# Designing a nanobody against a DUF4258 domain-containing protein

Target, a DUF4258 domain-containing protein: MAVLKKIHEFGKRNRIEFTHHARLRMYKRGISAEDIRECLLKGRIVESHPNDRPYPSYLLFLEDKYLYTVCAVAETKIYIITAYYP

Starting nanobody, numbered sequentially along the chain: QVQLVESGGGLVQAGDSLRVSCAGSGFSIRWFTLGWFRQAPGKEREFVASISRDGITNYADSVRGRFTISRDNAESMMYLQMNSLKPEDTAVYYCAAKDPGEDNYDDEANYDYWGQGTQVTVSS

The two are predicted to dock like this:
Amino acid sequence: MAVLKKIHEFGKRNRIEFTHHARLRMYKRGISAEDIRECLLKGRIVESHPNDRPYPSYLLFLEDKYLYTVCAVAETKIYIITAYYP
Amino acid sequence: QVQLVESGGGLVQAGDSLRVSCAGSGFSIRWFTLGWFRQAPGKEREFVASISRDGITNYADSVRGRFTISRDNAESMMYLQMNSLKPEDTAVYYCAAKDPGEDNYDDEANYDYWGQGTQVTVSS
């Protein structure tokens, strides 16, 4: 619950950093940065790993676009690890 | 930002066993399919084994029944247990990571993260 609020705030403030892997796969799959931001703002958490190192990591699902986003939630930003369609 | 480092390679005799390891750092490796590839001198790099997020494994025919891939997501580790080693298993072994799922598990072009490799040499 608290982490979803944090994810939403990072999405609203555009505190988002994409890994090189994520950008490559987003390009190949036709996933835009705005699609990712929408997933952070409107998606639900479907898998949680709060003890992951160096940062907690989560899988979000945006039903409207049938989009999964894997992210790591750091102190000041959210890292996009990858994104894909089912 | 995912970094992979192999270890555990060495010189062994035919028939011996050896376990090589892959340590992941940076972001969690739990989100990826992980694989082992190998390259013998003068040959193209070839698929050895893969393991999905959910533990589904695939093996090249040349190693099936002798090699076992495993992962420990909590410790950020992947392993390759190599039993009944043969001289033709001599190669540099690379760990690698790709997006989740089993599709294209044997195509190195789909693996974006790679380790530096560890040498395994099997003498007769």

All structures and changes in binding described here are computed predictions, unconfirmed by measurement.

## Trp31Ile/Arg53His

Is Trp31Ile/Arg53His likely to improve, impair or maintain binding? It likely impairs it severely, so the starting design remains the incumbent, the best so far. In CDR1, Trp31 lies against the target's Glu47, His49, Ser57, Tyr58, Leu59 and Val70, while Arg53 in CDR2 forms a salt bridge with Glu47. The mutant cannot be placed reliably on the target. Losing the broad ring, the positive charge or both could be responsible.

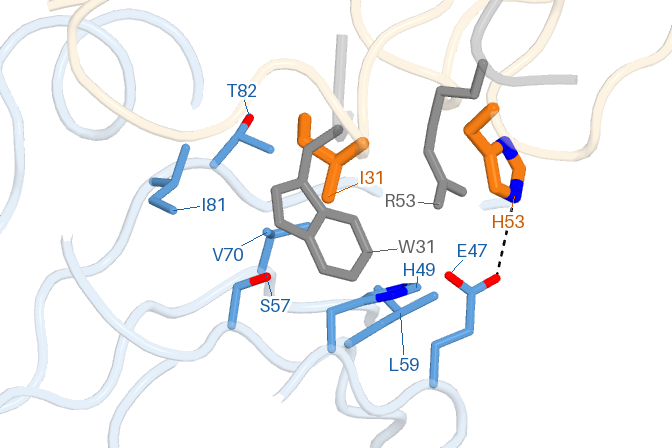
Trp31Ile/Arg53His near the target's Glu47, His49, Ser57 and Leu59, with old side chains gray, new ones orange and target residues blue. These views use one predicted model apiece and draw its polar contacts as dashes; a bond that most other predictions lack is treated as absent in the text.

## Gly26Gln

How does Gly26Gln compare with the incumbent in predicted affinity? It matches it closely and is not kept. Gly26 only grazes the target's Arg53 and Pro54, and glutamine similarly grazes Pro54 and Tyr55, suggesting a peripheral position with room to spare.

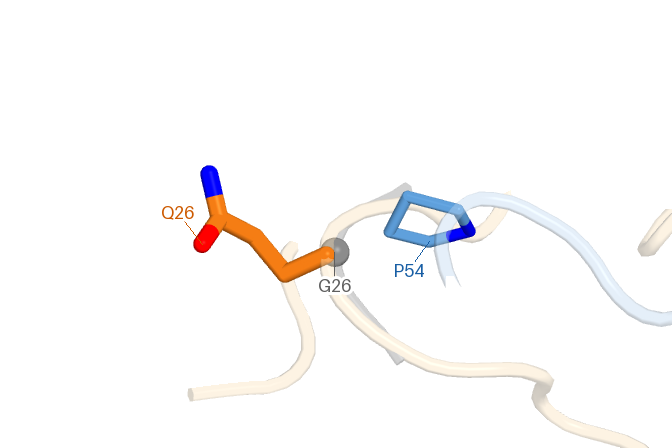
Gly26Gln beside the target's Pro54.

## Asp99Ser

Is Asp99Ser predicted to bind better, worse or the same? About the same, so aspartate stays. This CDR3 residue hydrogen-bonds to the target's His21 and Thr82, rests against Arg25 and pairs with Arg29. Serine still touches His21 and Thr82 and hydrogen-bonds to Arg29. The binder's Pro100 backbone also bonds to Arg29, and its Asp103 gains salt bridges with both arginines, which may replace the lost charge.

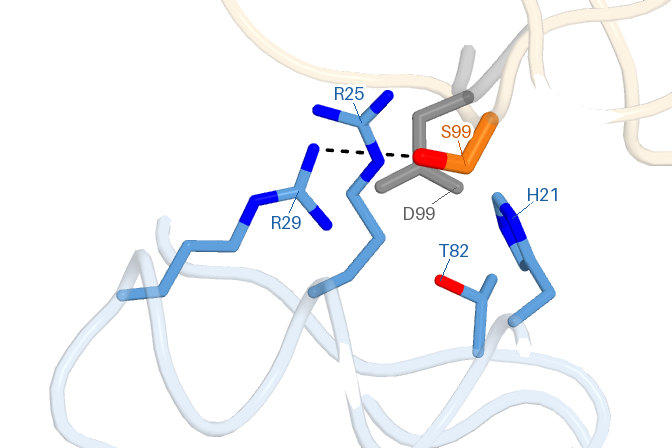
Asp99Ser among the target's His21, Arg25, Arg29 and Thr82.

## Asp112Gly

Does Asp112Gly weaken or strengthen the modelled grip? Neither, and the incumbent stands. Asp112 in CDR3 hydrogen-bonds to the target's His21 and forms a salt bridge with Arg25, whereas glycine merely brushes His21. The binder's Asp103 again picks up Arg25, so the loop's acidic residues seem able to cover for one another.

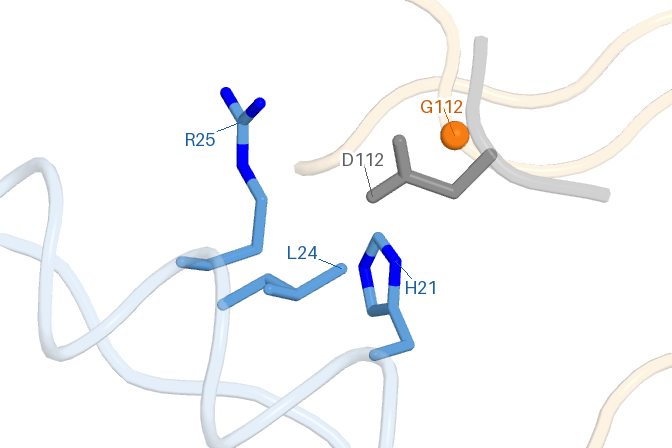
Asp112Gly with the target's His21, Leu24 and Arg25.

## Phe32Asn

Does Phe32Asn leave predicted binding intact? Yes, essentially untouched, and it is not adopted. Phe32 in CDR1 sits against the target's His21 and Ile81. Asparagine makes no lasting contact, and the binder's Asp112 loses its hydrogen bond to His21. These interactions apparently contribute little.

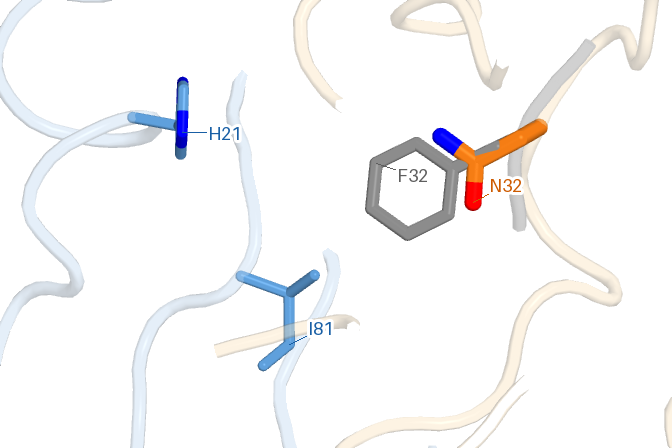
Phe32Asn near the target's His21 and Ile81.

## Arg30Thr

Is Arg30Thr a predicted gain, loss or wash? A gain, making this design the incumbent. Arg30 in CDR1 hydrogen-bonds to the target's His49 and forms a salt bridge with Asp52. Threonine keeps just a hydrogen bond to Asp52, while the binder's Phe27 gains contact with the target's Pro54. A short polar side chain may let the loop settle better than a long, flexible one, even at the cost of a charge pair.

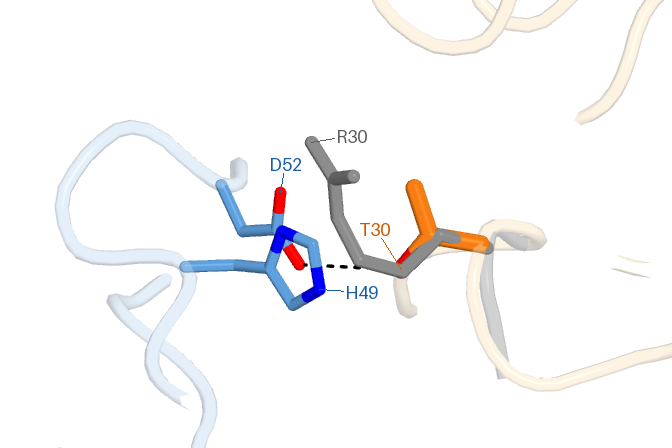
Arg30Thr beside the target's His49 and Asp52.

## Lys98Leu/Ala109Gly

Should we expect Lys98Leu/Ala109Gly to improve, impair or maintain binding? It likely improves it, and both CDR3 mutations are carried forward. Neither lysine nor leucine at 98 holds a contact with the target. Glycine at 109 gives up alanine's faint touch on the target's Arg25, and the binder's Asp112 loses its hydrogen bond to His21. The contacts do not explain the gain, and neither mutation can be credited alone.

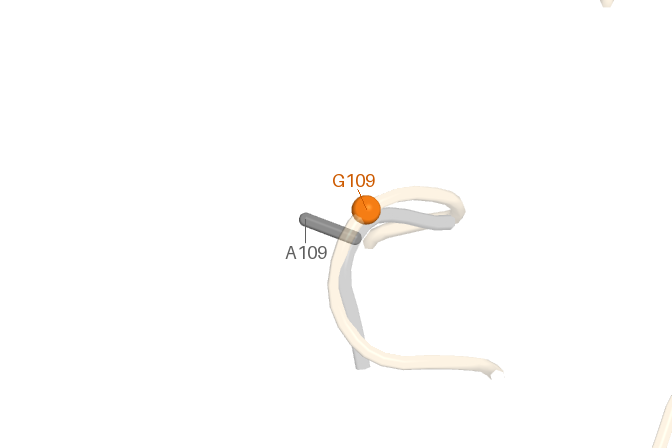
Ala109Gly, with no target residue close enough to be drawn.

## Asp99Thr

Where does Asp99Thr stand against the incumbent in predicted affinity? It falls far short and is dropped. Threonine retains only packing against the target's Thr82, losing aspartate's hydrogen bonds and its salt bridge with Arg29. New backbone bonds from the binder's Pro100 and Asp112 do not appear to compensate. Since serine was tolerated in an earlier background, charge alone is an unlikely explanation. Threonine's branched shape may fit poorly, and this time Asp103 gains no salt bridges.

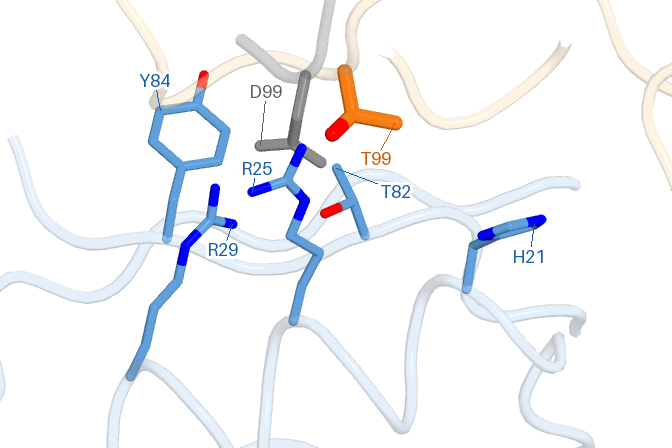
Asp99Thr among the target's His21, Arg25, Arg29 and Thr82.

## Ser52Thr

Is Ser52Thr better, worse or the same for modelled binding? The same, so serine stays. Neither residue at this CDR2 position keeps in contact with the target. The binder's Thr30 gains a hydrogen bond to the target's His49, without evident benefit.

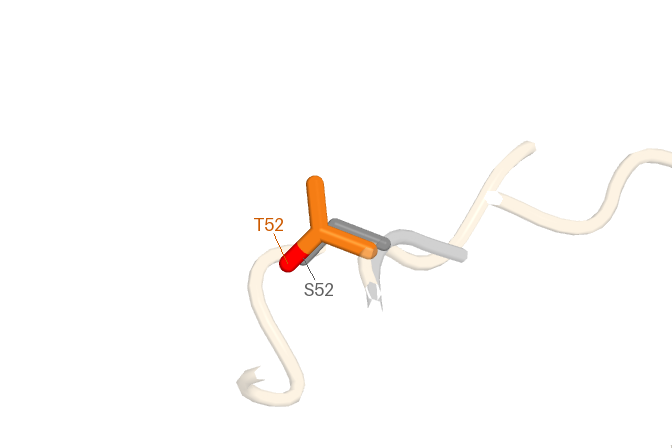
Ser52Thr, with no target residue near enough to be shown.

## Phe27His

Is Phe27His expected to loosen or tighten the binder's hold? Neither, so the incumbent is unchanged. Phe27 in CDR1 covers the target's Thr19, Pro54, Tyr55, Ala72, Tyr79 and Ile81. The smaller, more polar histidine keeps Thr19, Tyr79 and Ile81, and the binder's Ser28 stops packing against Asp52. Partial coverage of this largely hydrophobic patch seems sufficient.

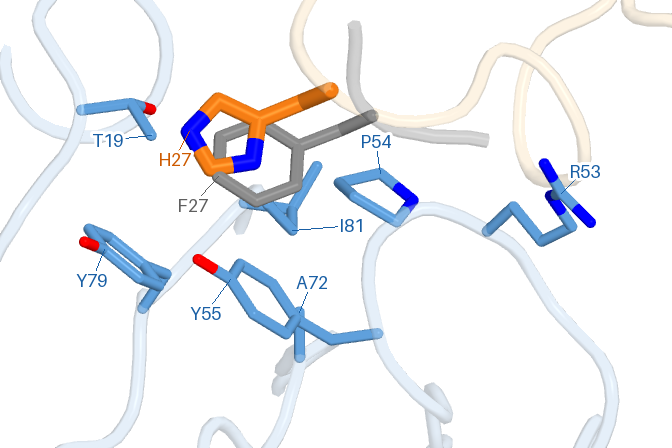
Phe27His with the target's Thr19, Pro54, Tyr55, Ala72, Tyr79 and Ile81.

## Ser28Gly

Does modelled binding survive Ser28Gly? Yes, and it improves, so this design becomes the incumbent. Ser28 hydrogen-bonds to the target's Asp52, while glycine only skims Ile81. The rest of CDR1 adjusts: Thr30 now packs against Asp52, and both Thr30 and Trp31 hydrogen-bond to His49. Meanwhile Phe27 leaves Ala72 and Ile81, and Phe32 also leaves Ile81. Glycine's small size and backbone freedom may let the loop seat better around His49.

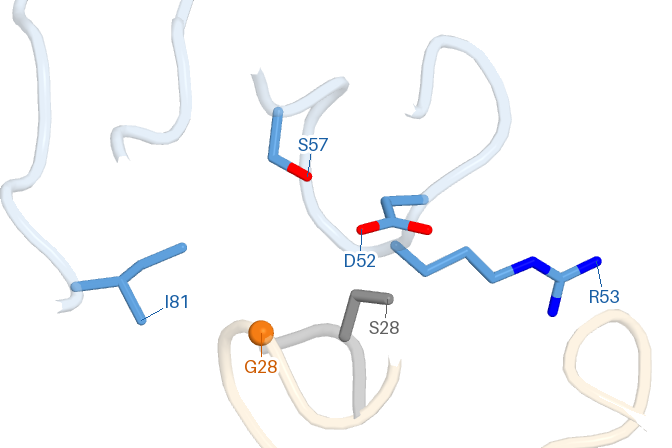
Ser28Gly near the target's Asp52, Arg53, Ser57 and Ile81.

## Asp99Asn/Gly101Leu

Gain, loss or wash for Asp99Asn/Gly101Leu? A large predicted loss, and neither mutation is kept. Asparagine only packs against the target's Arg25, without aspartate's hydrogen bonds or salt bridge. Gly101 in CDR3 lightly touches Arg29 and Tyr84, whereas leucine presses against Tyr68 and Tyr84. The binder's Arg53 gains contacts with His49 and Asp52, but Thr30 and Trp31 lose their bonds to His49. Either mutation could be driving this rearrangement.

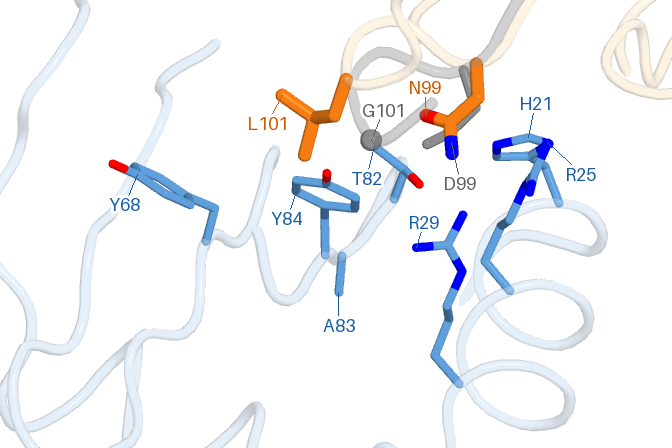
Asp99Asn/Gly101Leu with the target's His21, Arg25, Arg29, Tyr68, Thr82 and Tyr84.

## Gly101Tyr

Would Gly101Tyr improve, impair or maintain binding? It is predicted to impair it greatly, so glycine stays. Tyrosine packs against the target's Tyr84, but its neighbours lose packing: Pro100 with Tyr84, Asp99 with Thr82 and Glu102 with Arg25. Despite gains elsewhere, including a salt bridge from Asp99 to the target's Arg25, the ring seems to displace CDR3 from its seat.

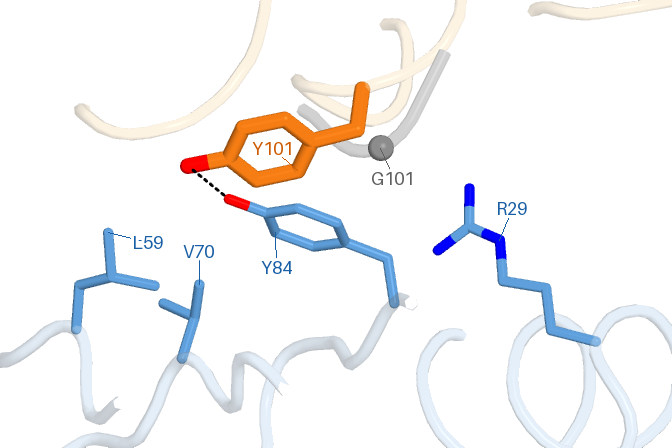
Gly101Tyr near the target's Arg29, Leu59, Val70 and Tyr84.

## Gly101Val

How does the computed affinity of Gly101Val compare with the incumbent's? It is far lower, and the design is set aside. Valine also meets the target's Tyr84, and again Pro100 loses Tyr84 and Asp99 stops packing against Thr82. The binder's Tyr113 loses its hydrogen bond to His21 too. Phe27 and Phe32 regain the target's Ile81, but even a mid-sized side chain appears to disturb CDR3.

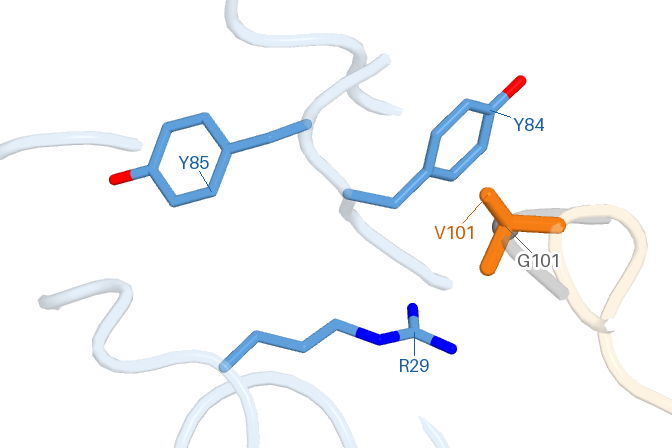
Gly101Val beside the target's Arg29, Tyr84 and Tyr85.

## Asp99Asn/Asp112Trp

Is predicted binding better, worse or the same with Asp99Asn/Asp112Trp? Far worse, and the incumbent stands. Both aspartates contact the target's His21, with Asp99 pairing with Arg29 and Asp112 with Arg25. The mutant yields no dependable bound structure, so its contacts are unknown. Removing both charges may exceed what the loop can make up for, or tryptophan may be too bulky; this design cannot separate the causes.

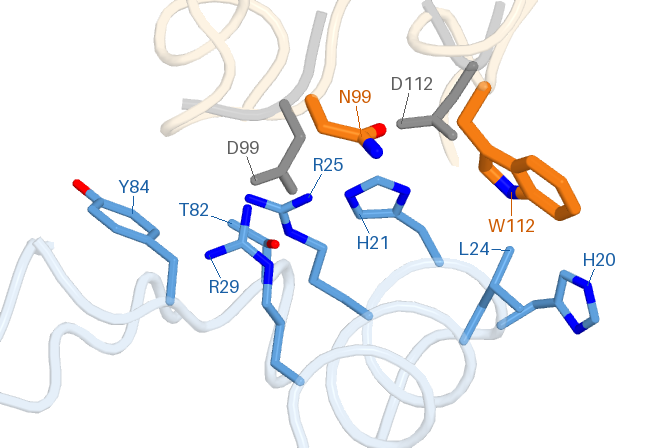
Asp99Asn/Asp112Trp among the target's His21, Arg25, Arg29 and Thr82.

## Phe32Leu/Gly101Ala

Does Phe32Leu/Gly101Ala weaken or strengthen the predicted grip? It weakens it, and both mutations are discarded. Leucine preserves phenylalanine's contact with the target's His21, and alanine packs against Tyr84, which glycine only brushes. The binder's Thr30 loses its hydrogen bonds to His49 and Asp52, while its Arg53 gains one to His49. Earlier results make position 101 the likelier cause, though this pair does not isolate it.

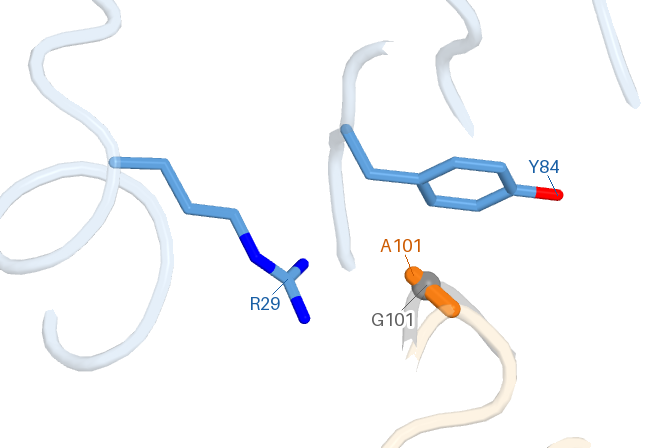
Gly101Ala with the target's Arg29 and Tyr84.

## Phe27Arg/Asp54Arg

Is binding predicted to stay intact with Phe27Arg/Asp54Arg? Yes, essentially unchanged, and the pair is not taken up. Phe27 rests on the target's Pro54, Tyr55 and Tyr79, while arginine lies along Ala72, Tyr79 and Ile81. In CDR2, Asp54 sits near the similarly charged Glu47 of the target, and arginine turns that into a salt bridge. The mutations may offset each other, or both may matter little.

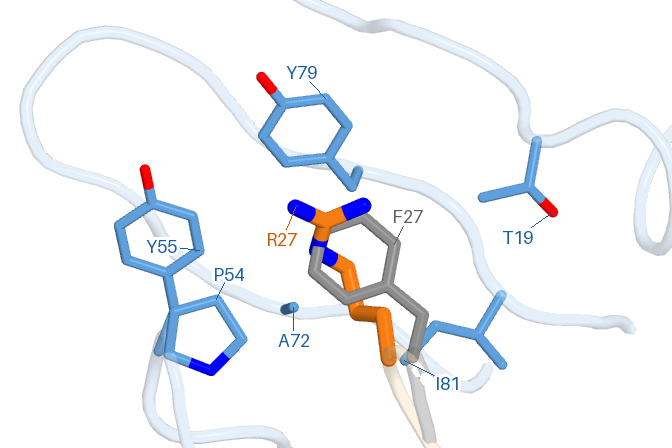
Phe27Arg with the target's Pro54, Tyr55, Ala72, Tyr79 and Ile81.

## Asn110Asp

Does Asn110Asp come out as a gain, a loss or a wash? A predicted wash, so asparagine stays. Both residues hydrogen-bond to the target's Arg25 through the backbone, which probably explains why the added charge makes little difference.

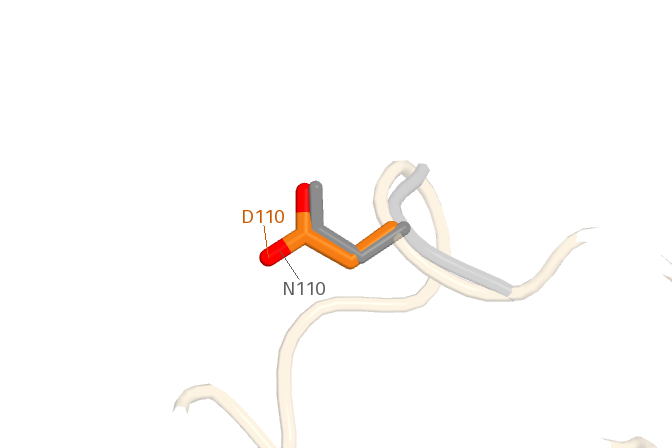
Asn110Asp, with no target residue within drawing range.

## Gly101Ala

Is Gly101Ala alone likely to improve, impair or maintain binding? It likely impairs it, though less than valine or tyrosine, and glycine is retained. Alanine gains contact with the target's Tyr84 as the binder's Pro100 loses it. Even a methyl group seems to crowd the loop or restrict its backbone. This mutation could also account for the decline with Phe32Leu/Gly101Ala.

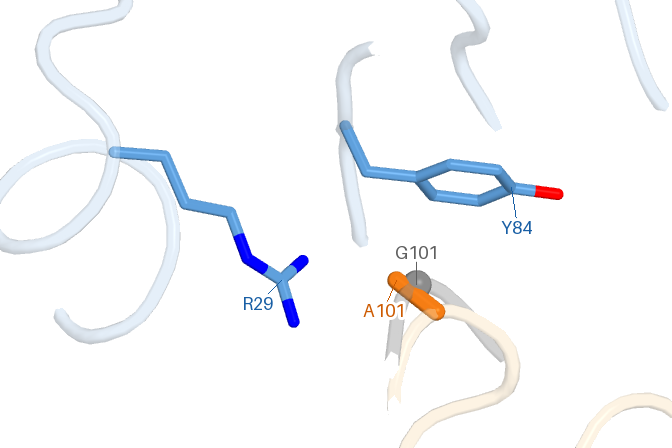
Gly101Ala next to the target's Arg29 and Tyr84.

## The best design

The best design carries Ser28Gly/Arg30Thr/Lys98Leu/Ala109Gly. It is predicted to bind far better than the starting nanobody, with a confidently modelled interface.

Its sequence: QVQLVESGGGLVQAGDSLRVSCAGSGFGITWFTLGWFRQAPGKEREFVASISRDGITNYADSVRGRFTISRDNAESMMYLQMNSLKPEDTAVYYCAALDPGEDNYDDEGNYDYWGQGTQVTVSS

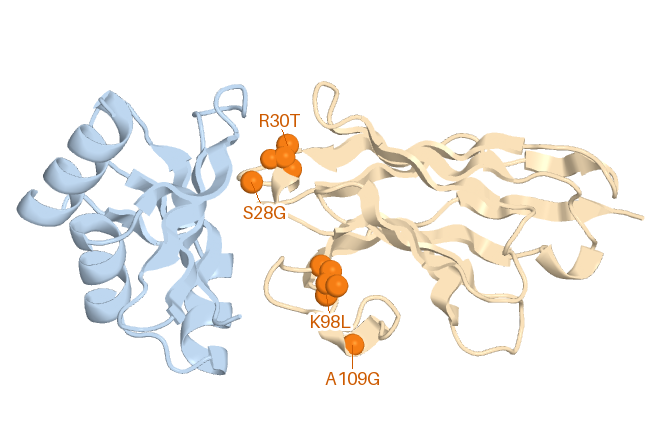
The final complex, with the target pale blue, the binder pale orange and side chains that differ from the start as orange spheres.

## What this target wants from a binder

On the target's strands, the predictions favor keeping the broad ring of Trp31, which spans Glu47, His49, Ser57, Tyr58, Leu59 and Val70, and the positive charge of Arg53 facing Glu47. These binder residues were only replaced together, so their separate worth is unknown. Nearby, small residues do best: glycine at 28 and threonine at 30 accompany hydrogen bonds from CDR1 to the target's His49 and Asp52.

Against the target's helical His21, Arg25 and Arg29, the predictions favor an acidic CDR3. Asp99 is central, also bonding to the target's Thr82, with support from Glu102, Asp112 and Tyr113. Serine at 99 or glycine at 112 is tolerated in designs where Asp103 steps in. Position 101 is best left as glycine, with Pro100 resting on the target's Tyr84. Leu98 and Gly109 are favored as a pair, for reasons the contacts do not reveal.

The predictions argue against any of the side chains tried at 101, threonine at 99, and the pairs Trp31Ile/Arg53His, Asp99Asn/Gly101Leu and Asp99Asn/Asp112Trp. Binder positions 26, 27, 32, 52, 54 and 110 look more forgiving, and an added contact or salt bridge does not by itself bring better predicted binding.